# A minibinder against glycine N-acyltransferase-like protein

The target was glycine N-acyltransferase-like protein from Rhabditomorpha, or possibly one domain of it.

Target sequence: MKATLIEITTRENLRRAQAQCSRHVSAIYFPFSIHTQLEDSFPESPVRVFVYPNISHPKMFFMFKDNEFIKPTLALAQVSGTSMNRLELIDLINEFRTRVFGAKRQPHLVIAEEHLIKMYGVAMRLSSSDWTNNDLRLSLFYMTESQKKLAMTTPLPNVPHGYYYDEIEPTEEAEIVNNTWKHAGAGDLEQTMAKLLRLPSSCVRFNGKPVAFEMIDPAGFFNNQYVFEDHRRKGLGNAVEMDLIHKTLSIGFSPFKTVAKDNKIVLDASIANKLWTMWSDEDGNAKTIVFQTWRCD

Starting binder sequence: MSRAARLRRAFRRARRVLRDPRAREELDRLARDFEAAGGDEVAAREQLYKLQYFLKRHGLIDTWREFRRAFYGR

Predicted structure:
């Protein structure tokens, strides 16, 4: 194998990689992660970035996101309009794993477009048979330049009488947020608190209590959107999301989110929303991002 | 006291808490941008969100709470 990843270590080259990744929807989860490394804005999750074959003519970006509280995340992105040989890609994936894990058998999450996830799976199974994975297939929603302009000129929705925009109290209320996530496990409360302390979020309150909210994770994904059952069908989900869109755009970053393929209600609402564009191929078919969790048996 | 006066007071307090000269310089720029927004509520809110993220990046959540109270009046 002669394919070699180049680690991007200088501030200048990290800014170059950030700018390059910003041009491609396939790499939409790289620019904010790079920002957090450059500005030390989420120190609990340090970031390492790699490029192939080089930063001047990139075909692939790879990102390792360590995390103090939860499993590390690997992210892969292919630059739009480039092609990769299958064997070359397997060799790069194996090099990447060696660079970031060495010989360590580290459980981890991988985020990438589906065709890259399939090749990651091939590489993992060729290396050992005792790894298992769980895949969550998602549609990706992002904003075009015109949608970003429209969003900034759209006022926040009025919420019904008795409701008001506010913020989650990070230390006292992180558990409320974390308890709405049925798959929450070890370290997730600490991760939730860190997100609330360091990153933008939105909340609506009623009678002093948080009843709707949405957050951003360290890669910039909108996540943890929730409306308590007694407060649903009052536009509160849209309210917190619009507020978070304004916050994200105000700090210079493009909003984006994923929606599970089996979540028809949220998918349909997001498709119908004039501010969101579903990432699609030339035929109009939705492209797929996968969150792939790996564990050792 | 007016919102502008409350915000100027909050900026002075925040400046005392920040030790790093680069952070103070960025805070001063944010303060000028807030004054430039004037009565334009959309521009003022955008500046508030920039300030919020700046304060969060520096671990100054209590300082952010003061600014929020100053801006919204509680």

All structures were computed, and every statement about binding rests on a prediction for the interface, not on a measurement.

## Binder helix 3: positions 46 and 52

Step 1 made the mutation E46F in helix 3 of the binder, and the variant ranked higher than the starting design. The glutamate had rested against target M152 alone. The phenylalanine kept that contact and also reached target H246 and S250. Nearby, binder R45 gained a hydrogen bond to target H246, while binder Y49 lost its packing against target S250 and binder W64 its hydrogen bond to target E167. An aromatic ring probably suited the methionine and histidine surface better than a carboxylate, which is costly to shield from water. The E46F variant became the incumbent.

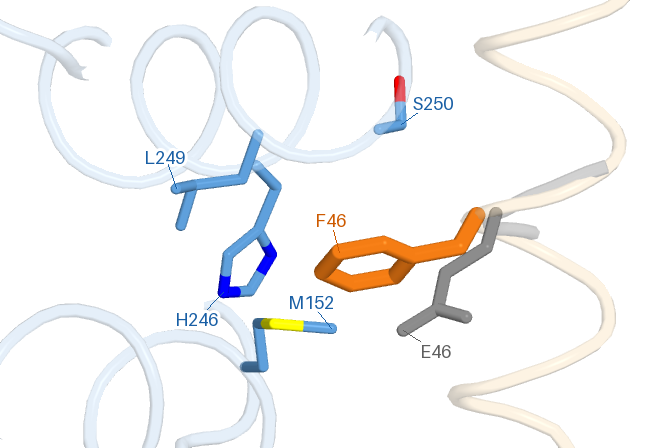
E46F, with the old side chain in gray, the new one in orange, and target M152, H246, L249 and S250 in blue. These views use one predicted model apiece and draw its polar contacts as dashes; the text counts only contacts that most of the models share.

In step 2, Q52D, further along the same helix, was favored by the calculation. The glutamine had formed a hydrogen bond with target E167, whereas the aspartate put a negative charge near that glutamate, so the local contacts did not explain the gain. Other contacts appeared along helix 4: binder I61 met target L197, binder W64 met target P170, and binder R65 formed a hydrogen bond to target T171. The shorter side chain may have let that helix settle more closely. Q52D was carried forward with E46F.

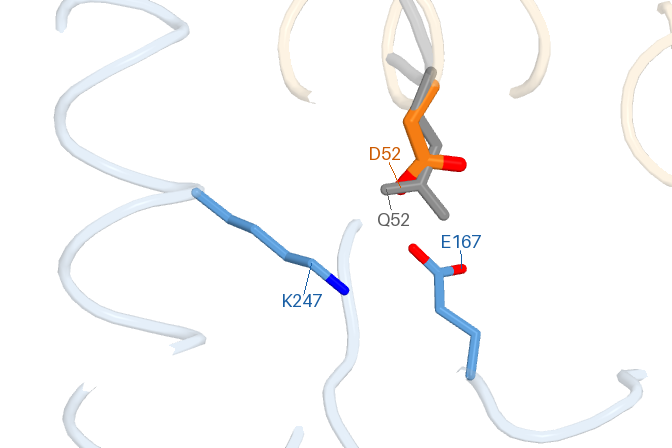
Q52D, shown with target E167 and K247.

Step 3 tried F46Y, which left the ranking essentially unchanged. Like the phenylalanine, the tyrosine lay against target M152 and S250, although it touched L249 in place of H246. Either ring seemed able to cover this patch, with no evident benefit from the hydroxyl. The incumbent kept F46.

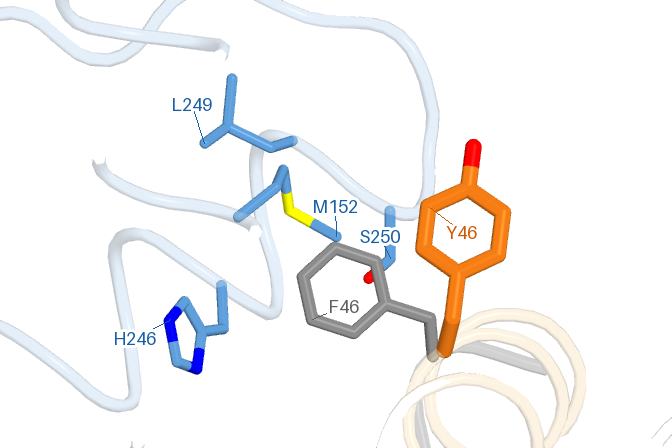
F46Y beside target M152, H246, L249 and S250.

## The binder's C-terminus, position 53 and helix 4

R74F, at the binder's C-terminus, was the mutation in step 4, and it ranked about level with the incumbent. The arginine had leaned on target Y164, and the phenylalanine touched both Y164 and D166. Chain ends are often mobile, which may be why the added packing made so little difference. The mutation was not retained.

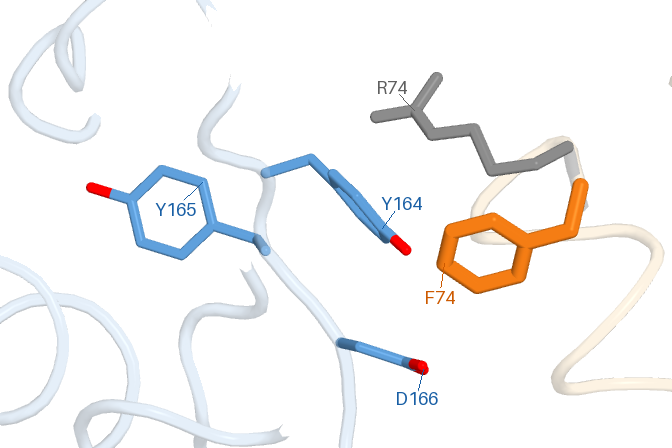
R74F with target Y164, Y165 and D166.

Step 5 introduced Y53W in helix 3, a change expected to reduce affinity. The tyrosine had sat among target H35, L199, P200 and I251 and formed a hydrogen bond to H35. Tryptophan preserved the nonpolar contacts with L199, P200 and I251 but lost both the packing and the bond to the histidine. The site appeared to suit a ring with a polar tip, which the bulkier indole could not present in the same way. Y53 stayed.

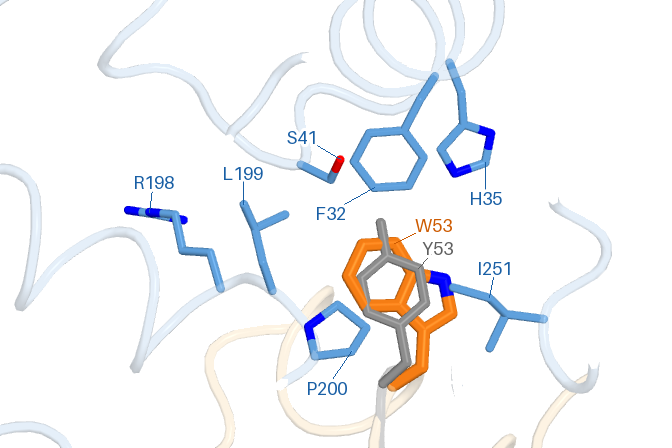
Y53W among target F32, H35, S41, R198, L199, P200 and I251.

The calculation strongly disfavored step 6, the helix 4 mutation R68E. The arginine had made a salt bridge with target D166, despite lying near the positive target R205. Glutamate replaced that pairing with a like charge beside D166. The losses spread along the helix, as binder W64 left target P170, binder R65 lost its hydrogen bond to target T171, and binder Y72 left target Y165. Repulsion plausibly displaced helix 4 from this acidic stretch, and the incumbent kept R68.

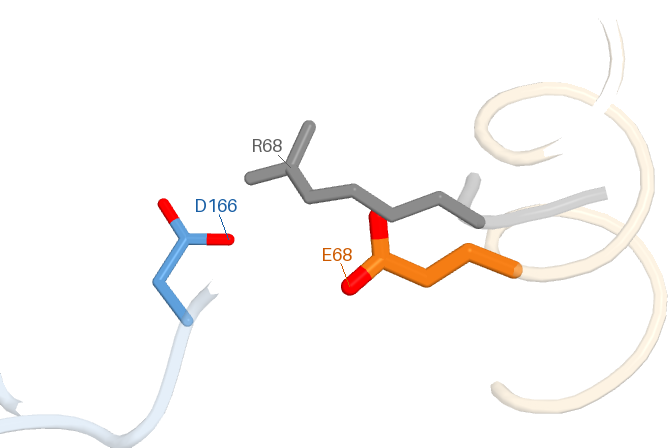
R68E near target D166, with the old binder laid onto the new pose.

Step 7, Y72H, a turn further along helix 4, was neither favored nor disfavored. The tyrosine had lain across target Y165, D166 and E167, with a hydrogen bond to K247. The histidine still packed against D166 and formed hydrogen bonds to E167 and the backbone of Y165. These new polar contacts may have made up for those given up with the larger ring. Y72 remained in place.

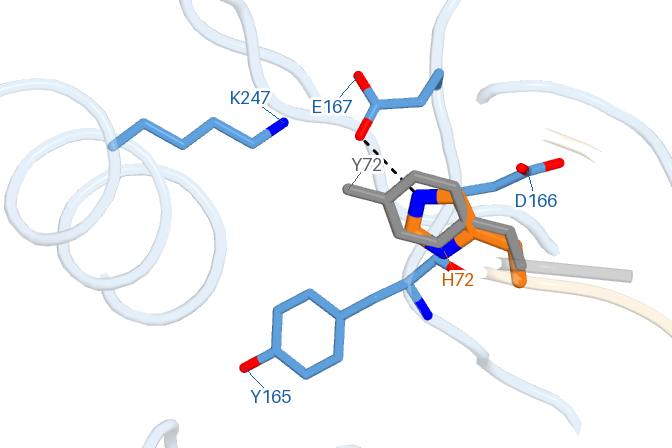
Y72H alongside target Y165, D166, E167 and K247.

Step 8 returned to binder position 68 with R68Y, which ranked lower than the incumbent. The tyrosine packed against target D166 and E167 and formed a hydrogen bond to K247, but the salt bridge to D166 was gone. Binder K56 and I61 both lost touch with target L197, and binder R65 lost its bond to target T171. In exchange, binder I61 reached target P170 and binder R74 bonded to the backbone of target Y165. Together with step 6, this suggested an order set by charge opposite D166: positive first, neutral next and negative last. R68 was again retained.

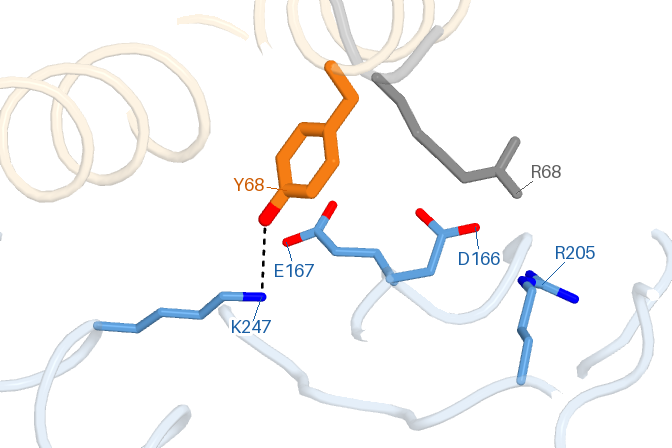
R68Y with target D166, E167, R205 and K247.

## Position 52 and the binder's loop residues

In step 9, the helix 3 mutation D52K ranked far lower. The aspartate had been close to target E167, so a lysine might have looked like the natural partner. However, the variant could not be placed reliably on the target, which left no contacts to explain the result. One possibility, consistent with aspartate also outranking glutamine, was that longer side chains fitted poorly here. The incumbent kept D52.

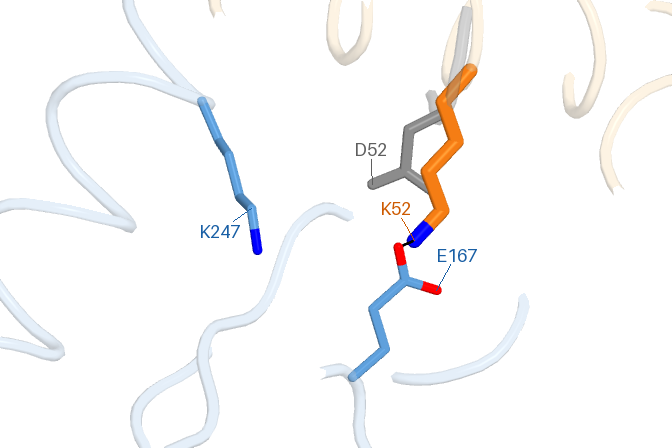
D52K, drawn with target E167 and K247.

Step 10 made the terminal mutation R74K, with no appreciable effect on predicted affinity. The arginine's contact with target Y164 disappeared, and the lysine found no lasting partner. Since neither phenylalanine nor lysine had moved the ranking, this position seemed to contribute little. R74 was left as it was.

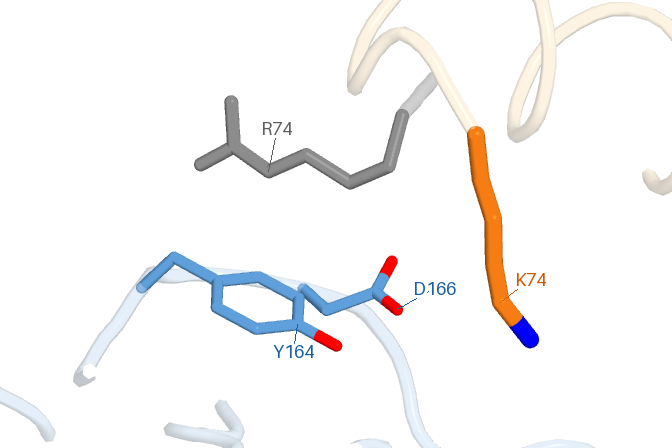
R74K with target Y164 and D166.

V42S, in the binder loop before helix 3, came in step 11 and was expected to enhance affinity. The valine had only grazed target M152, and the serine made no persistent contact with the target. Elsewhere, binder Y49 regained its packing against target S250. The contacts at position 42 did not account for the gain, though a small polar residue may have suited the loop and eased the seating of helix 3. V42S joined E46F and Q52D in the incumbent.

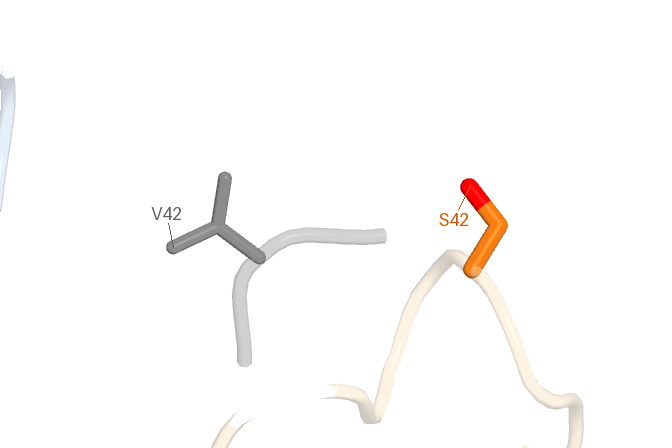
V42S, with the old binder laid onto the new pose and no target residue near enough to be drawn.

## The contact faces of binder helices 3 and 4

Step 12 placed K56Q in helix 3, and the calculation disfavored it heavily. The lysine had formed a salt bridge with target E167, made hydrogen bonds to the backbone of L196 and L199, and packed against L197 and R198. Glutamine kept the backbone bonds and the R198 contact but lost the salt bridge and the L197 contact. Binder R68 also lost its salt bridge to target D166 and a hydrogen bond to the backbone of target E167, while moving away from target R205. Hydrogen bonding alone therefore seemed insufficient at position 56, where the positive charge probably helped hold both helices against the target. K56 was kept.

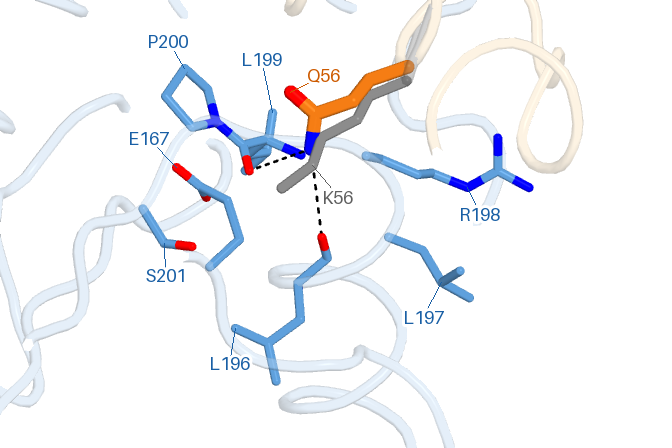
K56Q with target E167 and the stretch from L196 to S201.

A large drop in rank followed R65E, the helix 4 mutation in step 13. The arginine had paired with target E169 in a salt bridge and formed a hydrogen bond to T171. Glutamate did neither and brought its own negative charge close to E169. Binder Y49 came away from target S250, binder I61 from target L197, and binder R68 from the backbone of target E167. A new salt bridge between binder R74 and target D166 did not compensate. As in step 6, an acid facing this acidic segment was the likely cause, and the mutation was dropped.

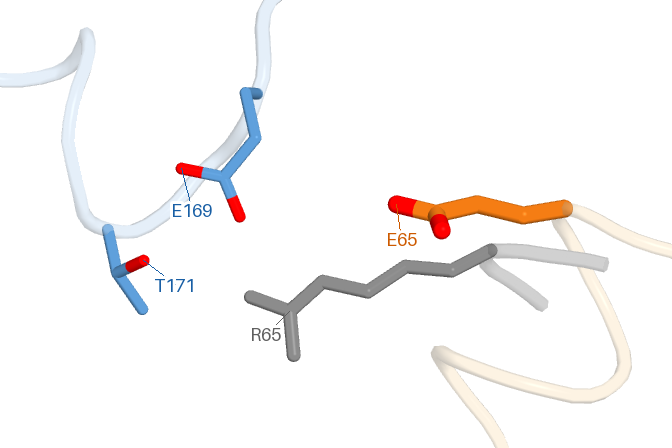
R65E next to target E169 and T171.

Step 14, Y49G in helix 3, was expected to reduce affinity. The tyrosine had stretched over target H246, K247 and S250 and formed a hydrogen bond to D243, whereas glycine only brushed K247, S250 and I251. Its neighbors rearranged: binder R45 traded its bond to target H246 for a salt bridge with D243, binder F46 shifted from target H246 to L249, and the backbone of binder K50 bonded to target S250. Binder K56 lost its salt bridge with target E167. Removing the ring probably left the target helix poorly covered, and glycine may also have loosened the binder's own helix. The incumbent kept Y49.

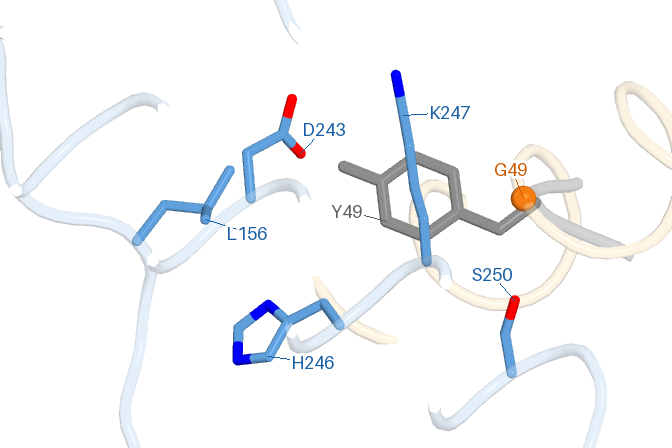
Y49G with target L156, D243, H246, K247 and S250.

## The whole interface

The best design in the series carried V42S, E46F and Q52D. It ranked far higher than the starting design, and its interface was predicted with confidence.

Final binder sequence: MSRAARLRRAFRRARRVLRDPRAREELDRLARDFEAAGGDESAARFQLYKLDYFLKRHGLIDTWREFRRAFYGR

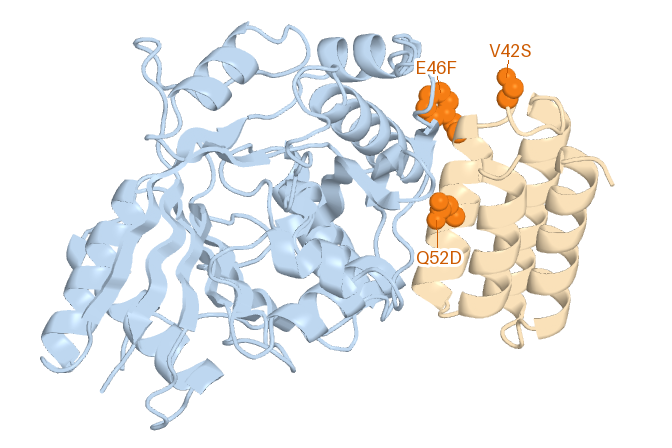
The whole final complex, with the target in pale blue, the binder in pale orange, and the side chains changed by V42S, E46F and Q52D as orange spheres.

The predictions favored aromatic side chains along binder helix 3. Phenylalanine or tyrosine at position 46 covered target M152 and S250, tyrosine at 49 lay along the target helix from D243 to S250, and tyrosine at 53 combined nonpolar packing with a hydrogen bond to target H35.

They also favored positive residues facing the target's acidic segment, with binder K56 opposite E167, binder R65 opposite E169 and binder R68 opposite D166. Aspartate at binder position 52 and serine at 42 were preferred as well, apparently for indirect reasons, while positions 72 and 74 tolerated the substitutions tried.

By these predictions, the changes most important to avoid in the binder were an acid at 65 or 68, loss of the charge at 56, and lysine at 52. Tyrosine at 68, tryptophan at 53 and glycine at 49 carried smaller but clear penalties.